# Side-chain substitutions in a nanobody against a cubilin CUB domain

The target was a CUB domain of the Drosophila melanogaster cubilin homolog: CGSEITASKGLVNITEILKVLPRPNHDCVWTIKVRQGRRIKIDFPDFQLQNNMASGSSDCRNYLLLRNGNDEDSPFLGRGKYCEDVVHEVLNTSSNKAYIKFHFASPPRFLVSFRFE

The starting binder was a 124-residue nanobody: QVQLVESGGGLVQPGGSLRLSCAASGFTFSDYAMNWVRQPPGKGLEWVSGISDIGVVTTYADSVEGRFTIIRDNDKKMVYLQMTSLKTEDTAVYYCAREKGPGTLSSDGTWAVEGQGTQVTVSS

The two are predicted to dock like this:
């Protein structure tokens, strides 16, 4: 799962992963590269990760990781790791590249999409 | 041999709806992103919409966003374009096209048009 995206804008509907990839412990990676000199705006039309956060030691079983660049070594974009129930941030990269990873460890219900431009 | 067969075109009034279909064969359909492109009368190919190999990523040209929906069914090896709120400027021959390489999705003309297309005419 995941793609190399060079389209100038689009929607990534991560919720659809459950219909296609039932395997747990997956990392899905999208890399976005737009024309040099442009930047990428990312927002979250839907963001509900229900990670069963019943205890203080409960970690993010499902999370979205965003980086300002195109690889795992790039600096975080925004807070970097997102696993709360609601996110309303609008994020802008400093360059023409973005790295987005979705990690899912088990299938709680989640509703996650991000839009890029 | 890659084969893409488009259907579902027709004559429709402005504001109307149509659903285009594309039947794919001759390749591992679920490995490739798919696109709709169109050719208006007297013009070159214009990218319309794309969908990633498993359907998680969708992209739309500005001119159709909010009115068109791209859908794929990997079990049936089909791609669809649901068109609503049609305008006269949507008049074109519509083609489905596969991305040249697996695991990529682009809007910049890296697709192969293989079929005969389906004519959509929007006229009062």

The site lay along the target strands spanning Ser3 to Ile5 and Gly10 to Asn13, the loop between them, and a neighboring helical patch. In the binder's CDR2, Val56 and Thr58 formed backbone hydrogen bonds with target Asn13 and Leu11. In CDR3, Gly103 bonded likewise with target Glu4, and Leu105 with Glu4 and Thr6. Binder Asp62 and Glu65 formed salt bridges with target Lys9. Numbering is sequential along each chain and follows no antibody scheme.

Every structure and binding outcome here was computed rather than measured. Each variant was made from the baseline, meaning the best design so far, and only an improvement replaced it.

## 1. S107I

When introduced into the starting binder, S107I greatly impaired predicted binding. Binder Ser107 had rested against Ala7 in the target loop, and the variant could not be placed reliably. A bulky, branched side chain probably did not fit so close to the loop.

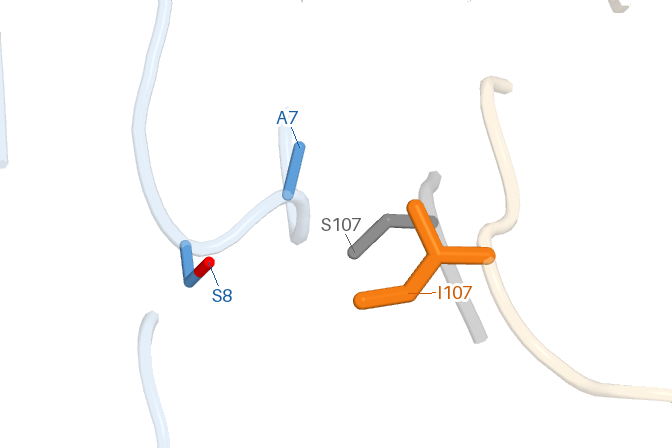
S107I is laid onto the baseline pose near target Ala7 and Ser8, with the old side chain gray, the new one orange and target residues blue. Dashes in these pictures mark polar contacts in a single prediction; a bond that most other predictions lack is treated as absent in the text.

## 2. I54W, T59Q, T104N

The binder bearing I54W, T59Q and T104N was predicted to engage the target far less tightly than the baseline. Binder Ile54 had contacted target Cys1 and Val20, Thr59 had lain against Ala7 and Gly10, and Thr104 had only grazed Glu4. No dependable complex emerged, perhaps because the larger residues at 54 and 59 crowded the surface.

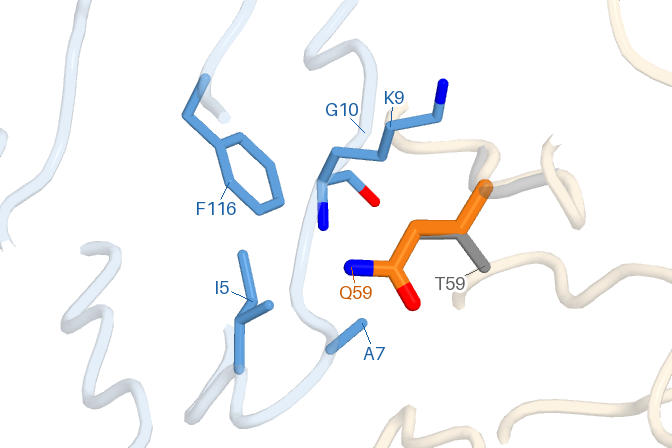
T59Q is overlaid on the baseline pose near target Ala7, Lys9 and Gly10.

## 3. V57I, T58E, T104F, L105F

The variant with V57I, T58E, T104F and L105F was expected to bind much more weakly than the baseline. Binder Val57 had nestled against target Ile5 and Val12, while Thr58 and Leu105 supplied backbone bonds. The new arrangement was uncertain. Side chains influence backbone shape, so altering both paired segments may have misaligned them.

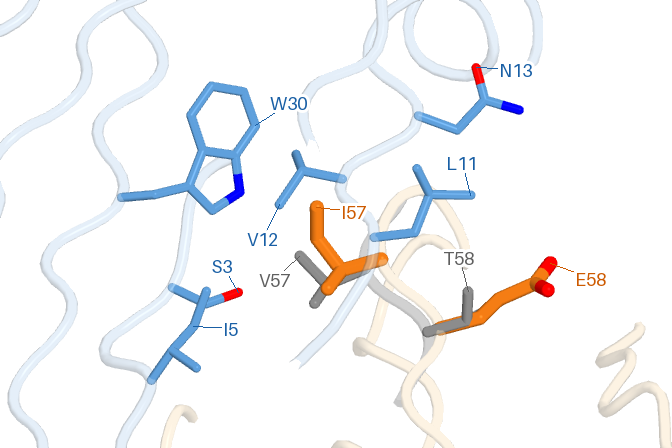
V57I and T58E are overlaid on the baseline pose near target Ile5, Leu11 and Val12.

## 4. S52P, G103T, S107T

S52P, G103T and S107T together yielded a far looser binder in the model, with no settled orientation. Binder Ser52 had brushed target Ser3, Gly103 had bonded with Glu4, and Ser107 had met Ala7. Introducing proline and removing glycine both restrict a backbone, and either could have distorted a binding loop.

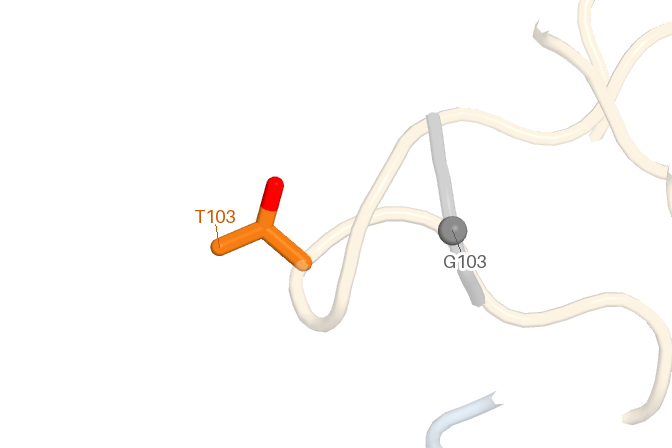
G103T is overlaid on the baseline pose, with no target residue close enough to draw.

## 5. I54L, V57Q, L105H

With I54L, V57Q and L105H included, the binder was predicted to underperform the baseline by a wide margin. The earlier contacts, including binder Leu105's backbone bonds, could no longer be modelled reliably. One plausible cause was putting polar glutamine at 57 against the target's nonpolar Ile5 and Val12.

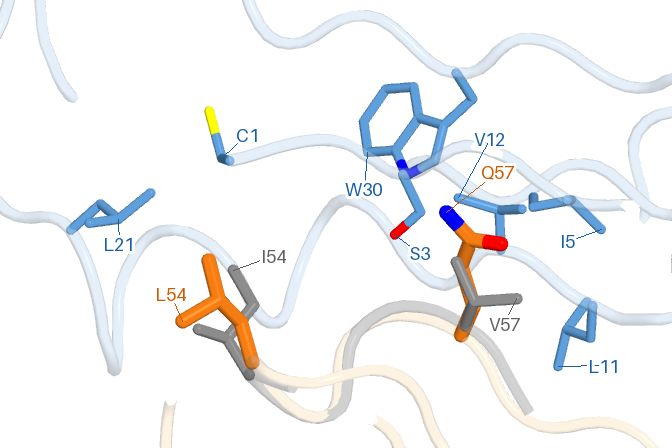
V57Q and I54L are overlaid on the baseline pose near target Cys1, Ile5 and Val12.

## 6. T58Q, G103L, T104Y

When introduced together, T58Q, G103L and T104Y severely impaired computed binding. Binder Thr58 and Gly103 had paired with the backbone of target Leu11 and Glu4, and the new contacts were unresolved. Adjacent bulky residues at 103 and 104 may have kept CDR3 from approaching the strand.

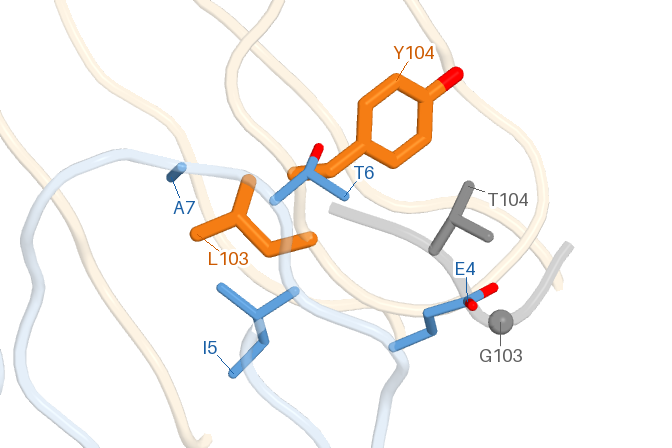
G103L and T104Y are overlaid on the baseline pose near target Glu4, Ile5 and Thr6.

## 7. T58I, S106R, S107T

The binder bearing T58I, S106R and S107T was predicted to engage the target less tightly than the baseline. Binder Thr58 had bonded with target Leu11, Ser106 had skimmed Thr6 and Ala7, and Ser107 had leaned on Ala7. Enlarging both serines may have crowded the target loop, although the variant's placement was too uncertain to tell.

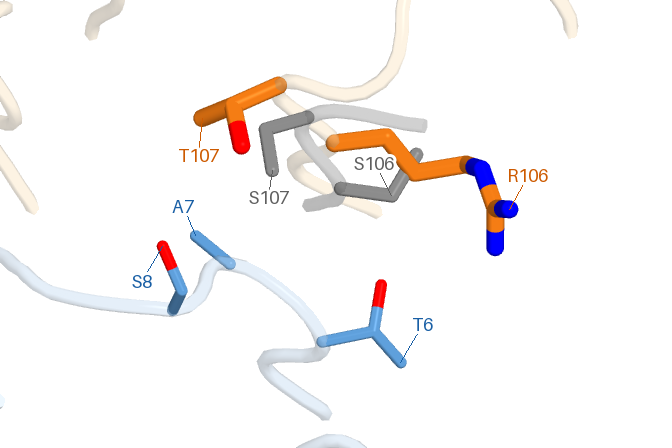
S107T and S106R are shown with target Thr6, Ala7 and Ser8.

## 8. V57F, G103R, S107W

The variant with V57F, G103R and S107W was expected to show far weaker binding than the baseline. Large side chains replaced compact ones facing target Ile5 and Val12, Glu4, and Ala7, respectively. No convincing complex formed, consistent with limited room at one or more of these spots.

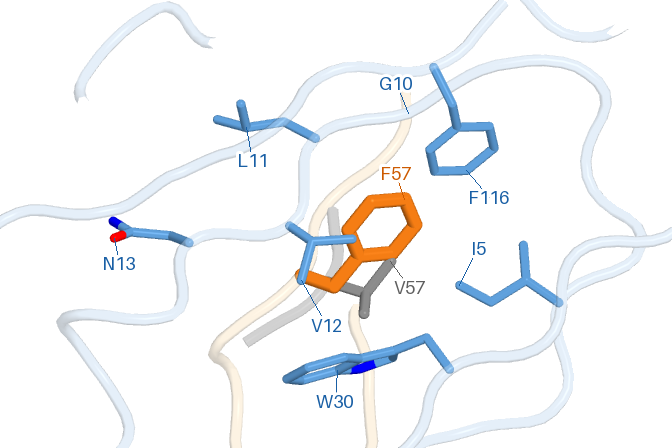
V57F is overlaid on the baseline pose near target Ile5, Val12 and Phe116.

## 9. V57A, T58L, L105K

V57A, T58L and L105K, applied to the baseline, yielded a much looser predicted binder whose position was unclear. Alanine removed carbon atoms that had covered target Ile5 and Val12, while lysine added charge to the segment paired with Glu4 and Thr6. Neither effect could be separated from the substitution opposite target Leu11.

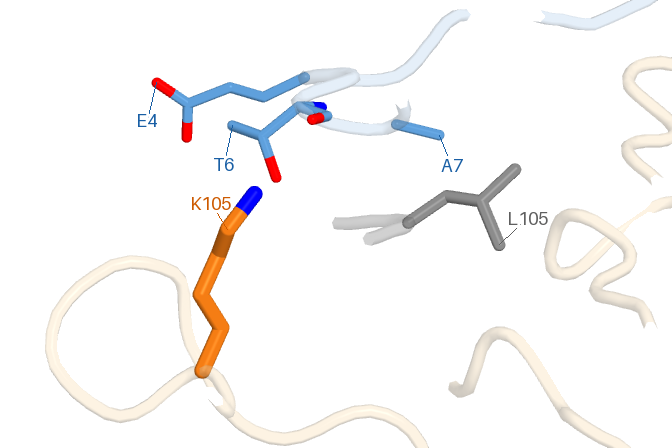
L105K is overlaid on the baseline pose near target Glu4, Thr6 and Ala7.

## 10. T104V

With T104V included, the binder tracked the baseline closely in predicted binding. Valine, like the similarly shaped threonine, only grazed target Glu4, suggesting that the hydroxyl had contributed little. The starting design remained the baseline.

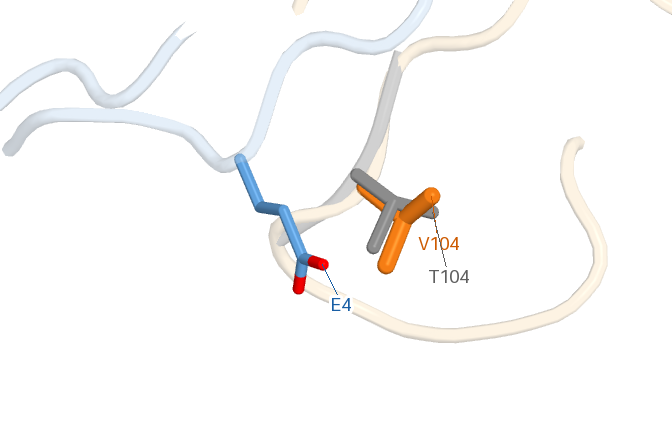
T104V is shown beside target Glu4.

## 11. I54K, T59W, G103R, L105F

When introduced into the baseline, I54K, T59W, G103R and L105F sharply impaired modelled binding, leaving no trustworthy placement. Lysine put charge where binder Ile54 had met target Cys1 and Val20, and tryptophan may have been too large beside Ala7 and Gly10. Both CDR3 residues bonded to target Glu4 also changed, so the cause remained ambiguous.

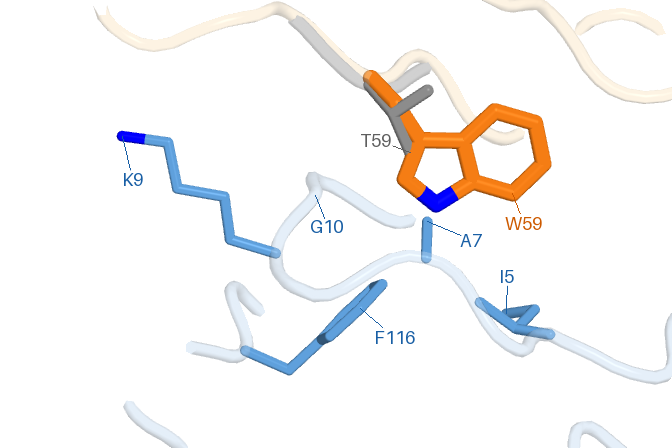
T59W is overlaid on the baseline pose near target Ala7, Gly10 and Phe116.

## 12. I54Y, V57D, G103R, T104N

The binder bearing I54Y, V57D, G103R and T104N was computed to hold the target far less tightly than the baseline. Its contacts could not be assigned. Burying aspartate where binder Val57 had met target Ile5 and Val12 would probably be costly, though added bulk near Val20 or Glu4 could also have contributed.

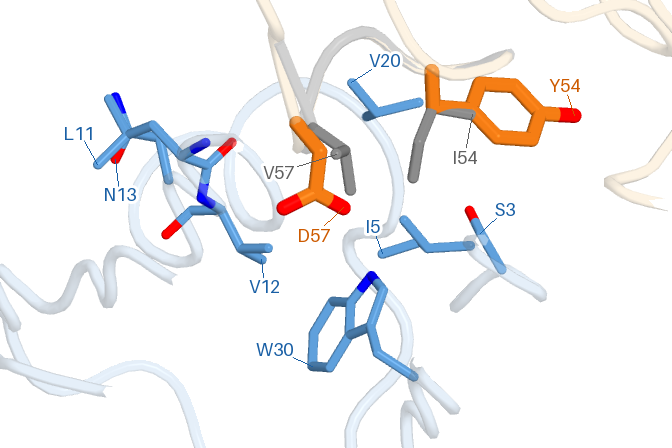
V57D and I54Y are overlaid on the baseline pose near target Ile5, Val12 and Val20.

## 13. I54L, V56I, T104V, T110S

The variant with I54L, V56I, T104V and T110S was expected to bind more strongly and became the new baseline. Binder Val56 had lain against target Trp30. The longer Ile56 kept the backbone bond to Asn13 and packed against Asn13 and helical Ile17. Binder Leu54 retained the contacts with target Cys1 and Val20, Val104 still grazed Glu4, and position 110 had no steady contact before or after.

Better nonpolar coverage by Ile56 was a plausible explanation, but it was not tested alone. All four substitutions were carried forward.

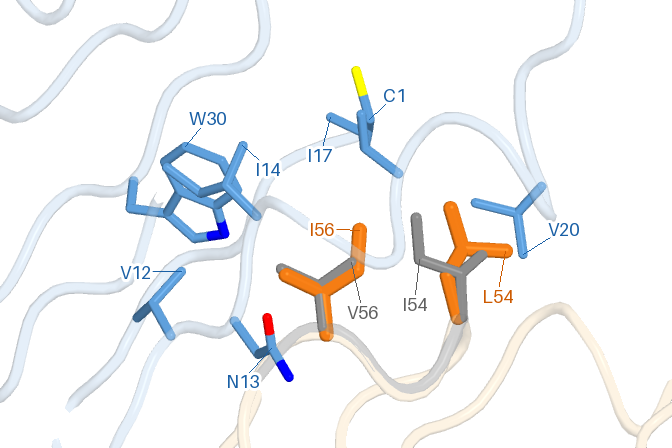
V56I and I54L are shown with target Cys1, Asn13, Ile17, Val20 and Trp30.

## 14. G101R

G101R, applied to this baseline, yielded a tighter predicted binder and was kept. Binder Gly101 had made no consistent contact, whereas Arg101 formed a salt bridge with target Glu4. Binder Val104 also settled against that glutamate.

Because it came alone, this substitution could be credited with the gain. Target Glu4 had been held mainly through its backbone, and the long, positive arginine apparently put its negative side chain to use.

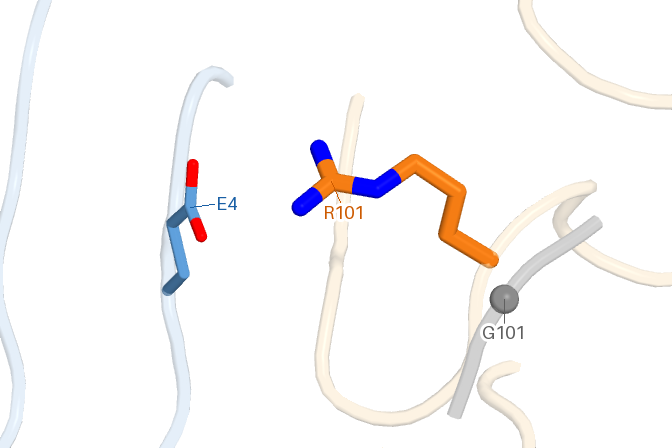
G101R is shown beside target Glu4.

## 15. V104A, L105F, S107T

With V104A, L105F and S107T included, the binder roughly matched the baseline in predicted binding. Binder Phe105 kept the backbone bonds and added packing against target Ile5, while Thr107 stayed against Ala7. New hydrogen bonds joined binder Thr59 to the backbone of target Lys9, and binder Ser106 to target Thr6.

However, the shorter Ala104 scarcely reached target Glu4, so gains and losses may have cancelled. These substitutions were not kept.

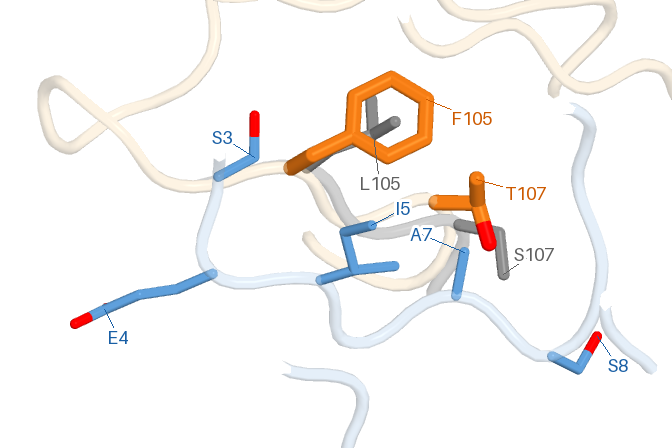
L105F and S107T are shown with target Glu4, Ile5 and Ala7.

## 16. I56M, V57F, L105H, S106W

When introduced together, I56M, V57F, L105H and S106W greatly impaired predicted binding. In the baseline, binder Ile56 touched target Asn13, Ile17 and Trp30, Val57 covered Ile5 and Val12, and Leu105 and Ser106 ran alongside Thr6. The variant found no reliable fit, possibly because flexible methionine and bulky rings matched these surfaces poorly.

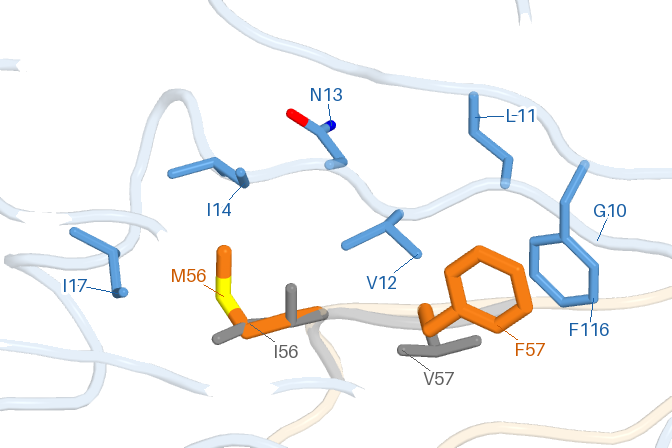
V57F and I56M are overlaid on the baseline pose near target Val12, Asn13 and Ile17.

## 17. T58L, P102K, D108E

The binder bearing T58L, P102K and D108E was predicted to engage the target more tightly and became the baseline. Binder Asp108 had lacked a steady partner, but Glu108, one methylene longer, formed a salt bridge with target Arg35. Binder Leu58 kept the backbone bond to target Leu11, and Lys102, like the proline, made no lasting contact. Binder Ser106 gained a hydrogen bond to target Thr6.

The salt bridge offered the simplest explanation, although removing proline might also have let CDR3 adjust. T58L had appeared in variant 9 too, showing that a losing combination can contain an acceptable substitution.

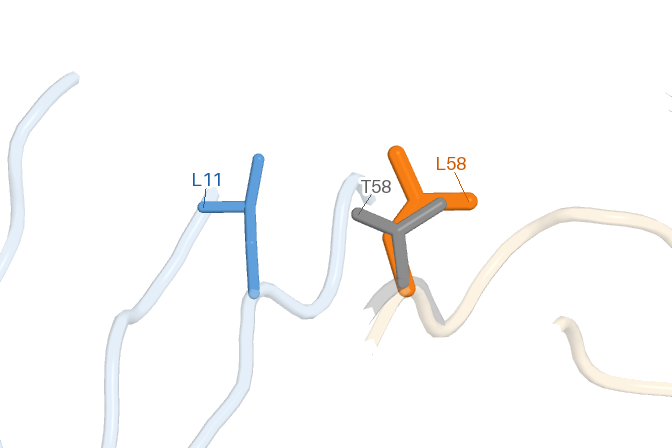
T58L is shown beside target Leu11.

## 18. L105F

The L105F variant was expected to show weaker binding than the baseline and was not kept. Binder Phe105 preserved the backbone bonds to target Glu4 and Thr6, added one to Ala7, and packed against Ile5 and Ala7. Elsewhere, binder Thr59 traded its contact with target Ala7 for a hydrogen bond to the Lys9 backbone, and binder Arg101 lost its salt bridge with Glu4. Those losses may have outweighed the ring's local gains.

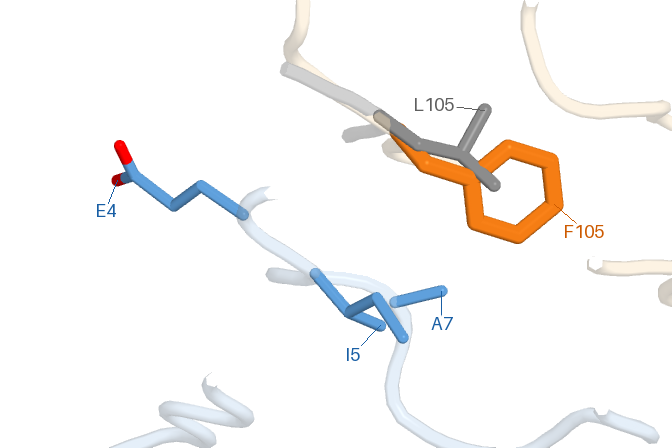
L105F is shown with target Glu4, Ile5 and Ala7.

## The resulting design and what the predictions favored

The best design overall was variant 17: QVQLVESGGGLVQPGGSLRLSCAASGFTFSDYAMNWVRQPPGKGLEWVSGISDLGIVLTYADSVEGRFTIIRDNDKKMVYLQMTSLKTEDTAVYYCAREKRKGVLSSEGSWAVEGQGTQVTVSS

It carried I54L, V56I, T58L, G101R, P102K, T104V, D108E and T110S. Its predicted binding was far better than the starting binder's, and its interface was modelled with moderate confidence.

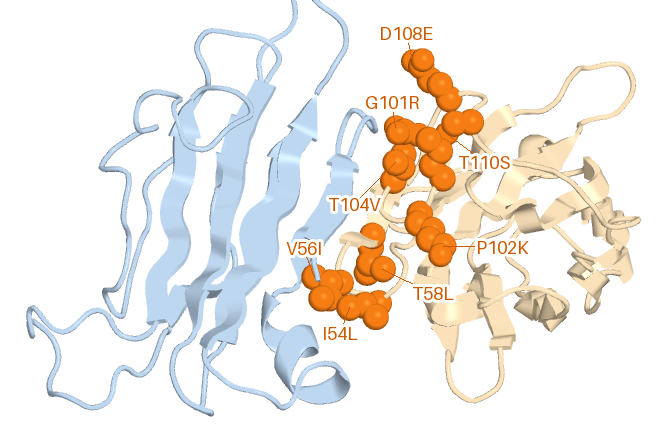
The final complex is shown with the target pale blue, the binder pale orange and side chains that differ from the start as orange spheres.

The predictions favored a binder that paired its backbone with the target at positions 56, 58, 103 and 105, supported by moderately sized aliphatic side chains. Leu54 faced target Cys1 and Val20, Ile56 faced Ile17 and Trp30, and Val57 faced Ile5 and Val12. Position 58 accepted threonine or leucine. Around this core, they favored complementary charges: binder Asp62 and Glu65 (never varied) opposite target Lys9, Arg101 opposite Glu4, and Glu108 opposite Arg35. Small polar residues at 59, 106 and 107 suited the target loop around Thr6 and Ala7.

The clearest things to avoid were isoleucine at 107 and, in the final design, phenylalanine at 105. Every variant that replaced Val57, Thr59 or Gly103, or put an aromatic or charged residue at 54, also fared much worse, although always alongside other substitutions. Overall, the predictions favored keeping the core compact and reaching the target's surrounding charges with long, oppositely charged side chains.